Mutations in a minibinder against a Streptomyces secreted protein

The target is a secreted protein from Streptomyces, or possibly one domain of it.

Target sequence: MGGTTLAATGEASAASYRCTTSKHSIDDPSYSGPWADNWDVTTKLCAKRSGSYVYAYAKVTWDGPVYAQCDDEGMFDKAHFKLQIKRSKSGKDPVKVSKKYYGIESRLENSDANCNYNNSYKTGTVKWKAGSAKAVADGYLALNWNSDGRGYRHTNFSSSPRA

Starting binder sequence: KRSYAGMNDKEKALAQFDDALDWLLDGGKISKSEKKAIMKLAKKQVKIKSLKEFQLMAMETIDKLMALN

Folding the sequences together gives this model.
Amino acid sequence: MGGTTLAATGEASAASYRCTTSKHSIDDPSYSGPWADNWDVTTKLCAKRSGSYVYAYAKVTWDGPVYAQCDDEGMFDKAHFKLQIKRSKSGKDPVKVSKKYYGIESRLENSDANCNYNNSYKTGTVKWKAGSAKAVADGYLALNWNSDGRGYRHTNFSSSPRA
Amino acid sequence: KRSYAGMNDKEKALAQFDDALDWLLDGGKISKSEKKAIMKLAKKQVKIKSLKEFQLMAMETIDKLMALN
């Protein structure tokens, strides 16, 4: 055992989630007018190992603009968060599990009562039977802005520590 | 492009309006003295109006200033 198990002393091989938090400012790339269009998006990507399985989730929090219109369901044509478990190795980290979370769109478009577009979204948990392989949680926010005629634009966030 | 993180709703609304007026100033649509006068009134109005009423007035003000040019 090497003397120390991780913080899960009451649960021998299970570790706590370890997370990386990163932040990006995201703008509508087709907009150049005077009104605010920036979204400060903070994503926490978390992974843990329990036995031969790696588990991952994400929590996305944002501070968007205040507008005159509350709950603008047409703000995005479509949006999702893509959560991934990647095998961690030298060079490129292949994706082993991925899942798109479309539920984030309604949260992005759901303002508070003052039409301030601040909210959060927590994914479900995904898992991968990694065996002895090391893994990370990774992910990106995919936004398809209304009226720009273009597809998704992706914003990648910093991966979790290895699990 | 500045972050509004950490501002409450009224602070953010006023900061967004200030930035929109800077856009007009940089484009030559208003003068520094005009911006100062408009912001002085806006600081009073944001305390009196509901946030939604303030944002509607702010949007109308920007639209009118743009239309005059």
């Amino acid at each position: 055992m090497g003397g120390t198990t991780l913080a899960a002393t009451g649960e021998a091989s299970a570790a706590s989630y370890r997370c990386t938090t990163s932040k990006h400012s995201i703008d509508d790339p087709s907009y150049s007018g005077p009104w605010a269009d920036n979204w400060d998006v903070t994503t926490k990507l978390c992974a843990k190992r329990s036995g031969s399985y790696v588990y991952a989730y994400a929590k996305v929090t944002w501070d968007g603009p205040v507008y005159a219109q509350c709950d603008d369901e047409g703000m995005f044509d479509k949006a999702h968060f893509k959560l991934q478990i990647k095998r961690s190795k030298s060079g490129k980290d292949p994706v082993k599990v991925s899942k798109k979370y479309y539920g984030i769109e309604s949260r992005l478009e759901n303002s508070d009562a003052n039409c301030n577009y601040n909210n959060s979204y927590k994914t479900g948990t995904v898992k991968w039977k990694a065996g002895s392989a090391k893994a990370v949680a990774d992910g990106y926010l995919a936004l398809n802005w209304n009226s720009d005629g273009r597809g998704y634009r992706h914003t990648n966030f910093s991966s979790s520590p290895r699990a | 492009k500045r972050s509004y993180a950490g501002m409450n709703d009224k602070e953010k609304a006023l900061a967004q309006f200030d930035d929109a007026l800077d856009w007009l100033l940089d484009g030559g649509k208003i003068s520094k003295s005009e911006k100062k006068a408009i912001m002085k009134l806006a600081k009073k109005q944001v305390k009196i109006k509901s946030l939604k009423e303030f944002q509607l007035m702010a949007m109308e003000t920007i639209d009118k200033l743009m239309a005059l040019n």

All structures and effects on binding described here are computed predictions, not laboratory measurements.

The first variant adds L51Y and I62W to the starting binder, which is the initial working design. In the binder's third helix, Leu51 rests on target Val66 and Asn114, and Ile62 on target Pro34 and Trp35. Under these mutations, the interface is predicted to become weaker. The model cannot place the variant reliably, and either aromatic ring may be too bulky for its site.

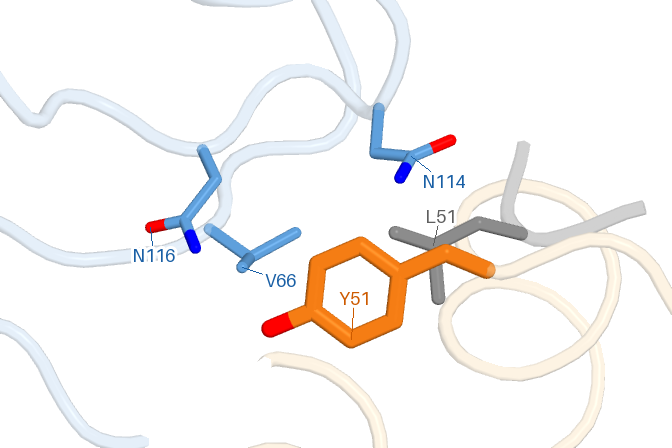
L51Y beside target Val66, Asn114 and Asn116, with the old side chain gray, the new one orange and target residues blue. Throughout, dashed lines are the polar contacts of just the one model drawn; the text counts only contacts that most of the models share.

L56M and D63V also alter the third helix, where Leu56 contacts target Ala68 and the binder's Asp63 grazes target Trp35. With this pair, the predicted affinity falls. No dependable complex emerges, and the old contacts suggest no clear cause.

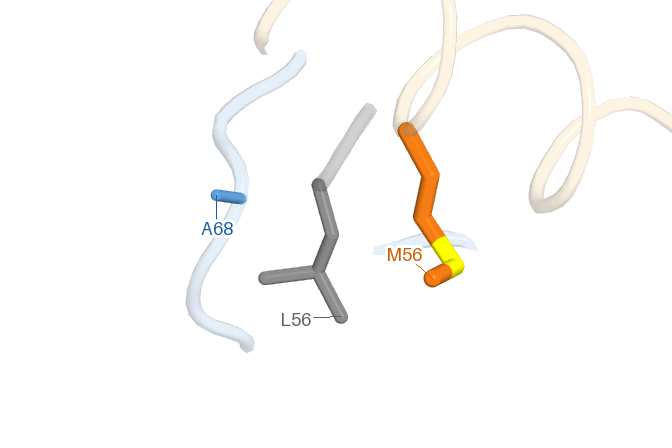
L56M beside target Ala68.

The next variant combines A5E, A20M and A58Y. Ala5, in the binder's N-terminal loop, lies near target Lys23, Asp40 and Asp63. Ala20, in the first helix, touches target Pro34, and Ala58, in the third, brushes target Trp35. With these introduced, the modelled affinity drops. The binding geometry is uncertain, but a glutamate could be repelled by the two aspartates, and the other replacements may crowd the target.

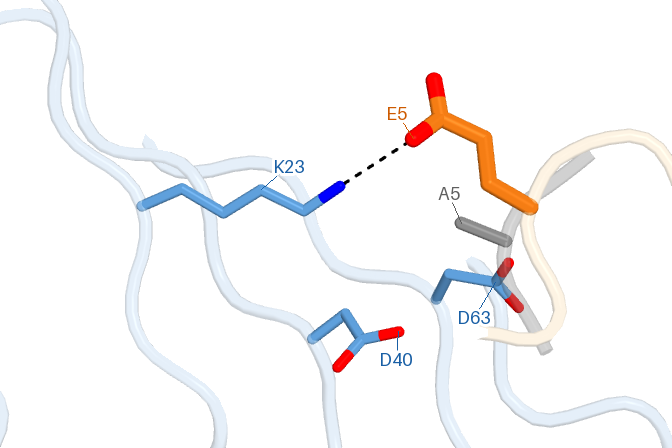
A5E beside target Lys23, Asp40 and Asp63.

W23K is paired with L51F, which replaces the leucine against target Val66 and Asn114. Trp23, in the binder's first helix, covers target Gly33 and Pro34 and hydrogen-bonds to the backbone of Ser32. Of the two designs, the better predicted binder is the working design. The variant has no well-defined placement, perhaps because lysine suits this uncharged patch poorly or because position 51 again carries a ring.

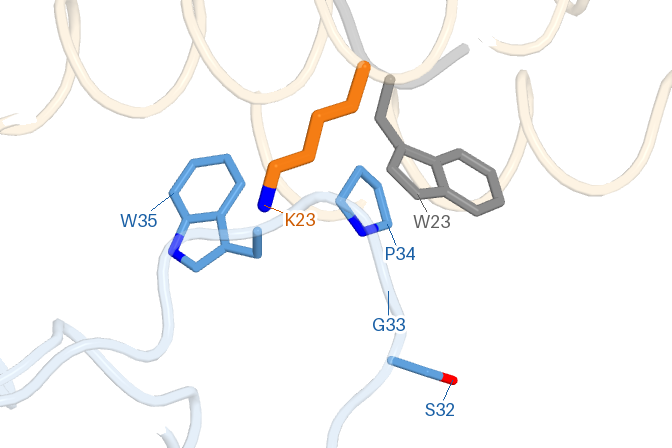
W23K beside target Ser32, Gly33, Pro34 and Trp35.

R2T, L56W and I62V replace a loop arginine that skims target Asn38, the leucine on target Ala68 and the isoleucine on target Pro34 and Trp35. Under these mutations, the interface is expected to become neither stronger nor weaker, so they are not kept. Thr2 makes a backbone hydrogen bond to Asn38, while Trp56 and Val62 retain their predecessors' partners. Binder Ala20 gains contact with target Trp35 as Met59 loses it, and Trp23 adds a hydrogen bond to the target's Gly33 backbone. These changes may roughly cancel.

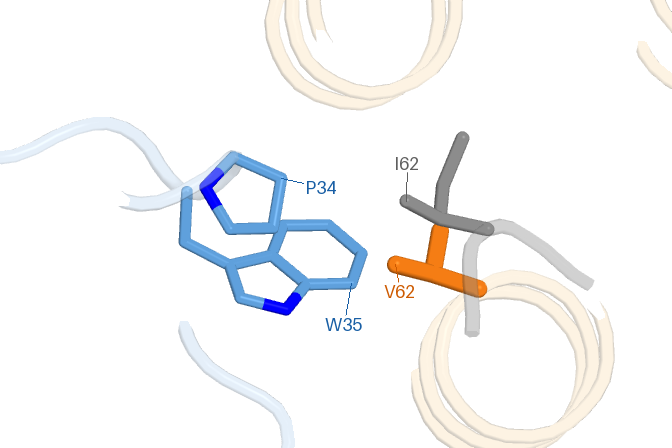
I62V beside target Pro34 and Trp35.

L51N and I62T put polar side chains in place of the leucine on target Val66 and Asn114 and the isoleucine on target Pro34 and Trp35. With both, the computed affinity falls, and the binder's position becomes uncertain. Threonine is about the size of the tolerated valine, which suggests that polarity is unwelcome at position 62, although Asn51 could also be responsible.

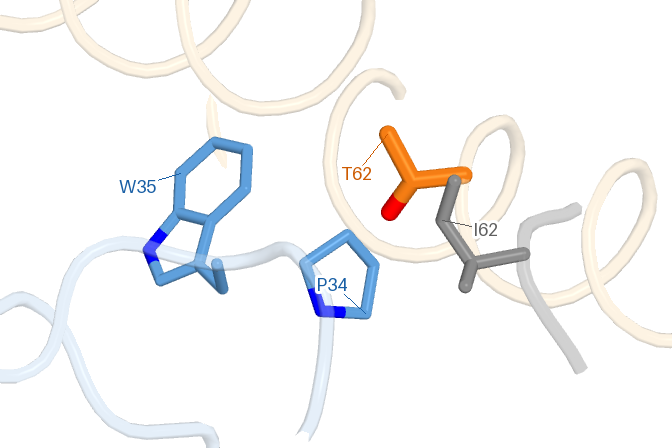
I62T beside target Pro34 and Trp35.

N8S changes a binder loop residue with no consistent target contact, and the accompanying L51I changes the leucine on target Val66 and Asn114. With these introduced, the predicted affinity rises, and this variant becomes the working design. Ser8 likewise makes no lasting contact, Ile51 packs against Asn114 alone, and binder Lys1 stops packing against target Asp27. The contacts do not explain the gain.

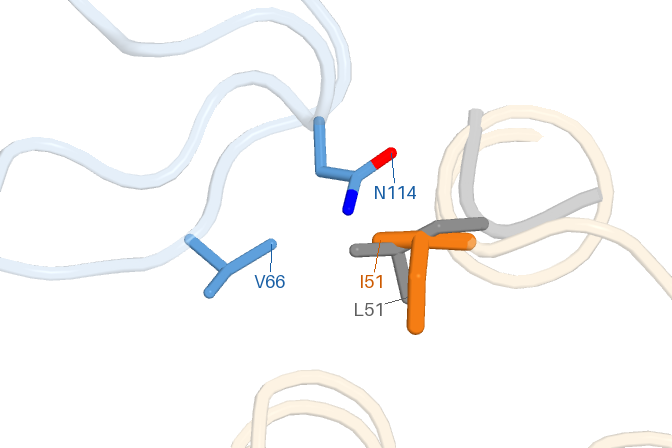
L51I beside target Val66 and Asn114.

G6H, K12N and M66K come next. Binder Gly6 lies at the edge of target Asp63, and Met66 rests on target Pro34. Lys12, in the first helix, forms a salt bridge with target Asp63, touches Val66, and hydrogen-bonds to Asn116, Asn118 and the Gly64 backbone. The working design is the better predicted binder by a wide margin. The variant cannot be docked with confidence. Asparagine lacks lysine's charge and reach, a plausible cause, though the other mutations may contribute.

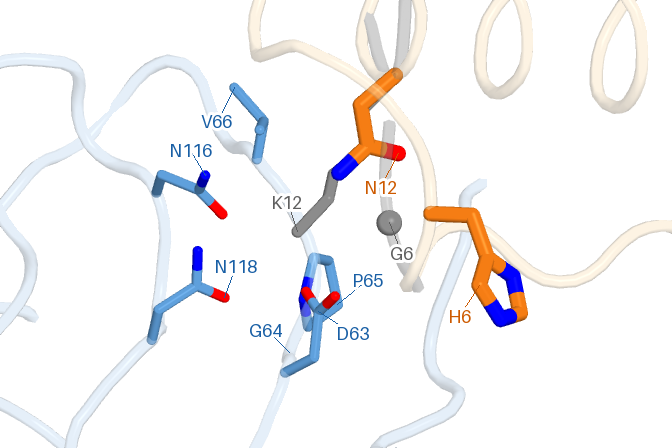
K12N and G6H laid onto the earlier design's pose, with target Asp63 to Val66, Asn116 and Asn118.

Q16E and Q55N alter two binder glutamines that each hydrogen-bond to the backbone of target Val66. Gln16, in the first helix, also lies against target Ala36, Pro65 and Val66, and Gln55, in the third, against Val66, Tyr67 and Ala68. Under this pair, the modelled interface weakens. No reliable structure results, but a negative charge at position 16 would probably be costly among these nonpolar neighbors.

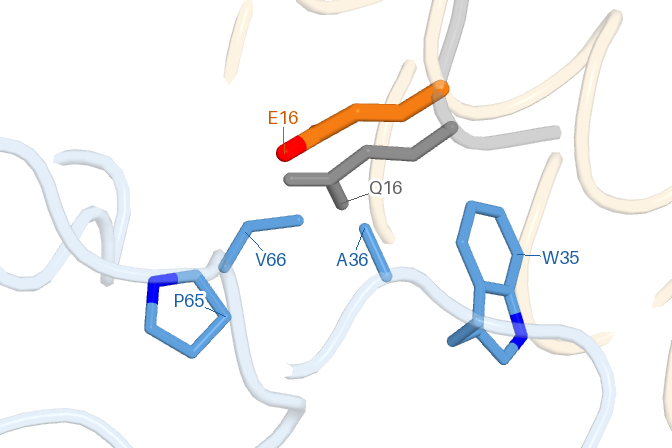
Q16E beside target Trp35, Ala36, Pro65 and Val66.

R2K and Q16T change the arginine whose backbone now bonds to target Asn38 and the glutamine on target Ala36, Pro65 and Val66. With them, the predicted affinity falls, and the arrangement of the complex is unresolved. Lysine could keep a backbone bond, so the likelier problem is a threonine too short to fill the glutamine's space.

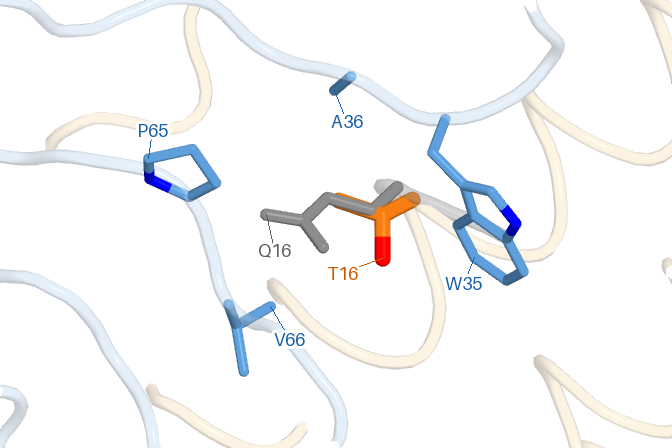
Q16T beside target Trp35, Ala36, Pro65 and Val66.

I51E and M59K place charges in the third helix, where Ile51 meets target Asn114 and Met59 meets target Trp35. With these introduced, the computed affinity drops sharply. The model finds no convincing bound state. Either charge might have to shed water without gaining a partner.

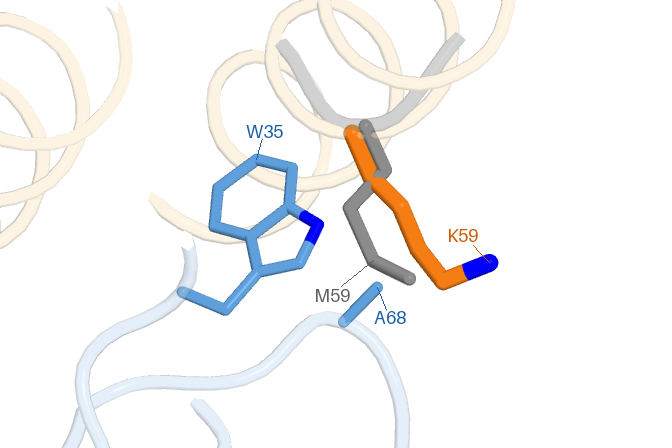
M59K laid onto the earlier design's pose, with target Trp35 and Ala68.

A58I and M66Q replace the binder alanine against target Trp35 and the methionine against target Pro34. Of the two designs, the working design is expected to bind better. The variant's placement is doubtful. Isoleucine may be too large for the gap, or glutamine too polar to cover the proline.

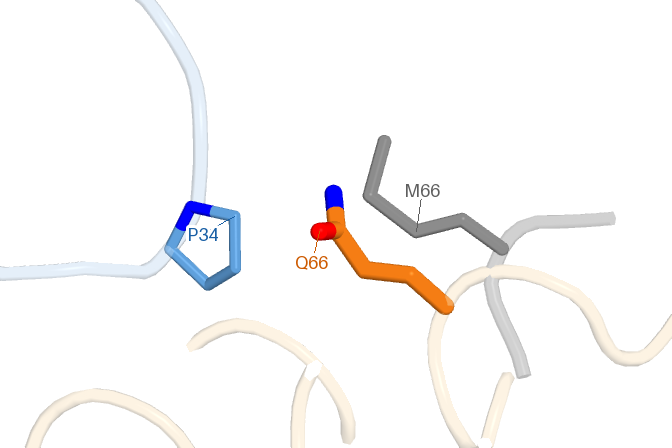
M66Q beside target Pro34.

A20W and W23Y change the first helix, where Ala20 touches target Pro34, and Trp23 lies along target Ser32 to Pro34 and bonds to the Ser32 backbone. Under these mutations, the predicted interface becomes much weaker. No trustworthy pose remains. Tryptophan may not fit where alanine sat, and the effect of Tyr23 cannot be separated from it.

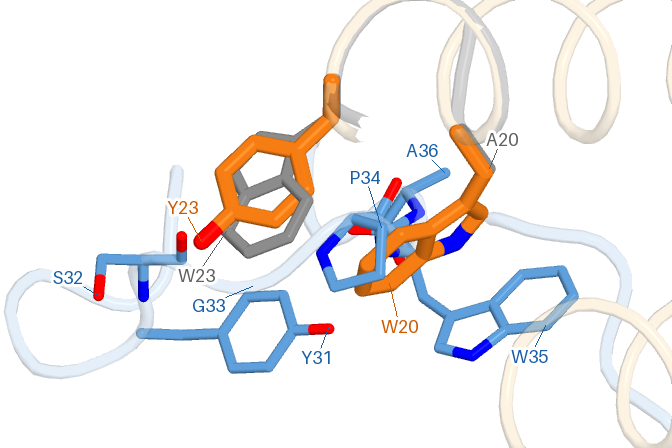
W23Y and A20W laid onto the earlier design's pose, with target Tyr31 to Ala36.

K12R and A20Y replace the lysine bridging to target Asp63 and the alanine on target Pro34. With this pair, the modelled affinity falls steeply, and the binder has no settled position. Arginine keeps the charge but may not reproduce lysine's hydrogen bonds. Tyr20 is equally suspect, since every enlargement tried there accompanies a loss.

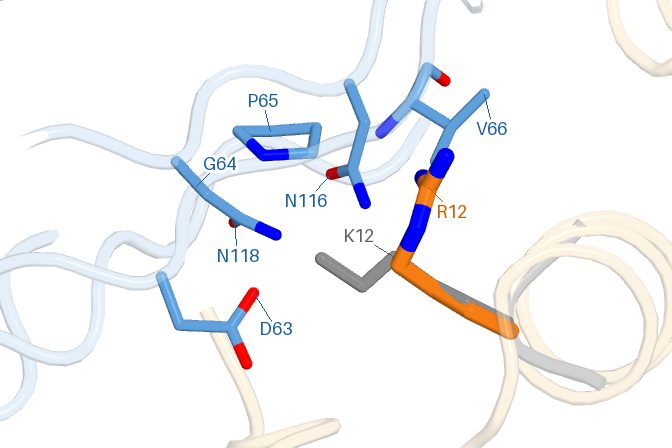
K12R laid onto the earlier design's pose, with target Asp63 to Val66, Asn116 and Asn118.

Y4W, L56V and A58V alter the binder's contacts with target Ala36, Ala68 and Trp35, respectively. With these introduced, the predicted affinity declines greatly. The complex is too uncertain to show new contacts. Crowding at position 58 would fit the earlier results, although a larger ring at 4 or a shorter side chain at 56 could also matter.

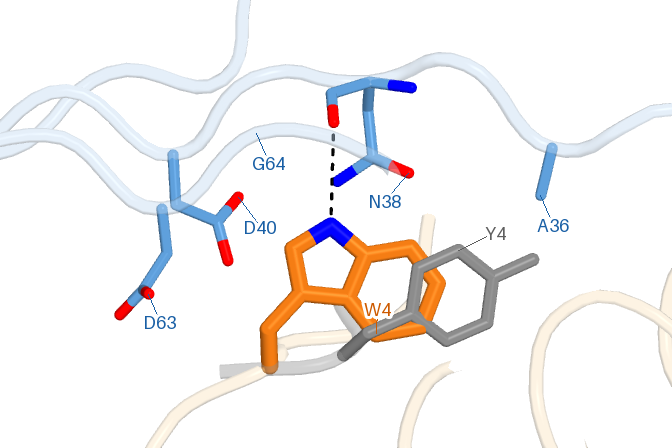
Y4W beside target Ala36, Asn38, Asp40, Asp63 and Gly64.

Q16L, F17Y and Q55N replace both glutamines bonded to the target's Val66 backbone, along with a first-helix phenylalanine that has no regular target contact. Of the two designs, the variant is by far the better predicted binder, and it becomes the working design. Leu16 packs against target Trp35 and Val66, Asn55 touches Val66, and Tyr17 only grazes Trp35. Binder Ala5 gains packing and a backbone bond with target Asp63, and Ala20 reaches Trp35. Binder Asp9 loses its bond to target Asn116, Lys12 its contact with Val66, and Trp23 its bond to Ser32. Because Q55N also appeared in a weaker variant, leucine filling a nonpolar site is the likeliest explanation, though it is not tested alone.

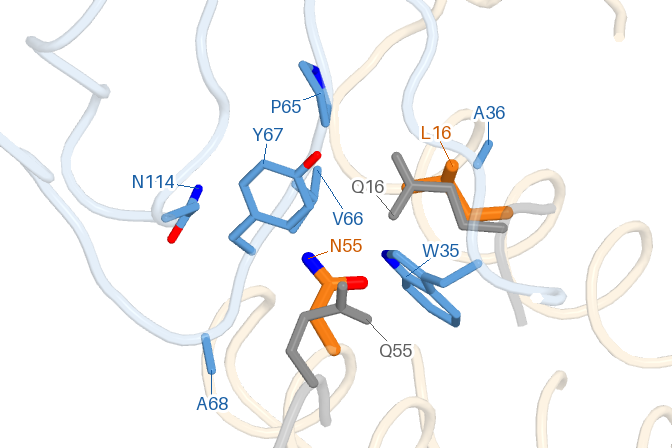
Q16L and Q55N beside target Trp35, Ala36, Pro65 to Ala68 and Asn114.

K12E and I51G replace the lysine bonded to target Asp63, Gly64 and Asn116 and the isoleucine on target Asn114. Under these mutations, the interface is predicted to weaken greatly. The model gives no credible pose. Glutamate probably turns the salt bridge into repulsion, while glycine removes packing and may loosen the helix.

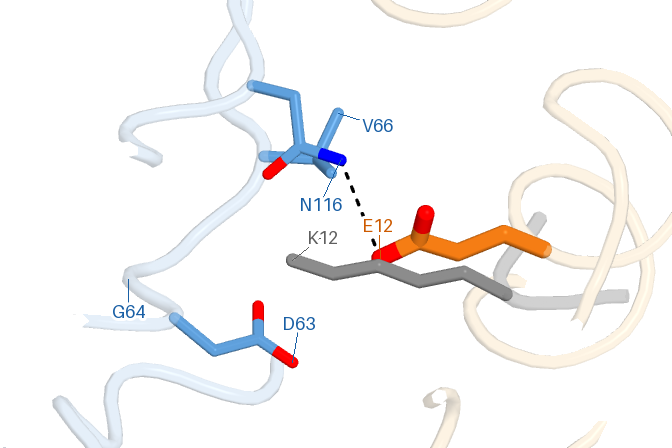
K12E beside target Asp63, Gly64, Val66 and Asn116.

A5I and W23N change the alanine on target Asp63 and the tryptophan over target Gly33 and Pro34. With this pair, the predicted affinity rises, and both are carried forward. Ile5 keeps the backbone bond to Asp63 and packs against both it and target Asp40. Asn23 touches Pro34 and hydrogen-bonds to its backbone. Binder Leu24 gains contact with Pro34 as Ile62 loses it, and Met59 reaches target Val66. The added packing and the new hydrogen bond could each contribute.

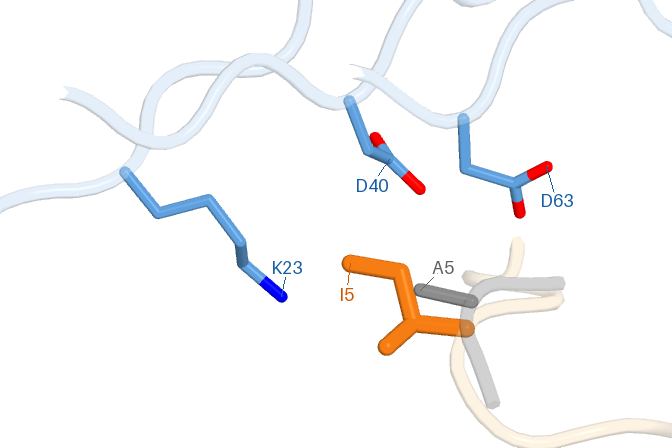
A5I beside target Lys23, Asp40 and Asp63.

This variant is the best overall, with a confidently modelled interface and far stronger predicted binding than the starting design. It carries A5I, N8S, Q16L, F17Y, W23N, L51I and Q55N.

Final binder sequence: KRSYIGMSDKEKALALYDDALDNLLDGGKISKSEKKAIMKLAKKQVKIKSIKEFNLMAMETIDKLMALN

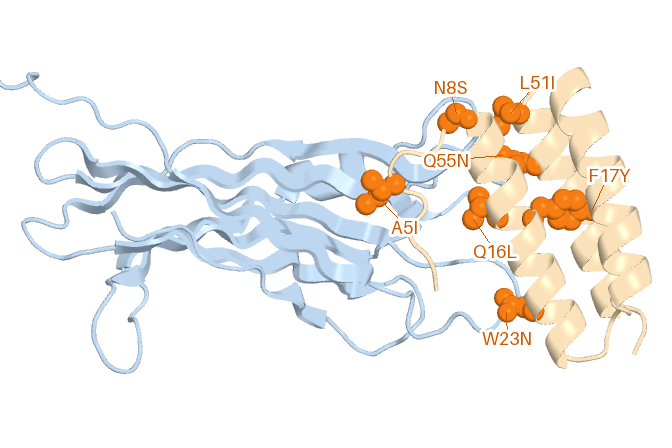
The final complex, with the target pale blue, the binder pale orange and side chains that differ from the start as orange spheres.

The predictions favor a binder that covers target Pro34, Trp35 and Val66 to Ala68 with nonpolar side chains, here Leu16, Leu24, Leu56, Met59, Ile62 and Met66. They favor alanine at binder positions 20 and 58, close against target Trp35, and isoleucine at 51, against target Asn114. Asn23 supplies a hydrogen bond to the target's Pro34 backbone, and Asn55 rests on Val66. On the acidic part of the target, the favored binder uses Lys12 to engage Asp63, Gly64 and Asn116, Lys1 to pair with Asp27 and Asp37, Ser3 to bond to Asp40, and Ile5 to pack against Asp40 and Asp63.

The predictions disfavor replacing Lys12, enlarging positions 20 or 58, placing glutamate at 5 or 16, adding rings at 51 or 62, and putting polar or charged residues at 51, 59, 62 or 66. Because every variant combines mutations, these preferences are inferred from patterns across variants.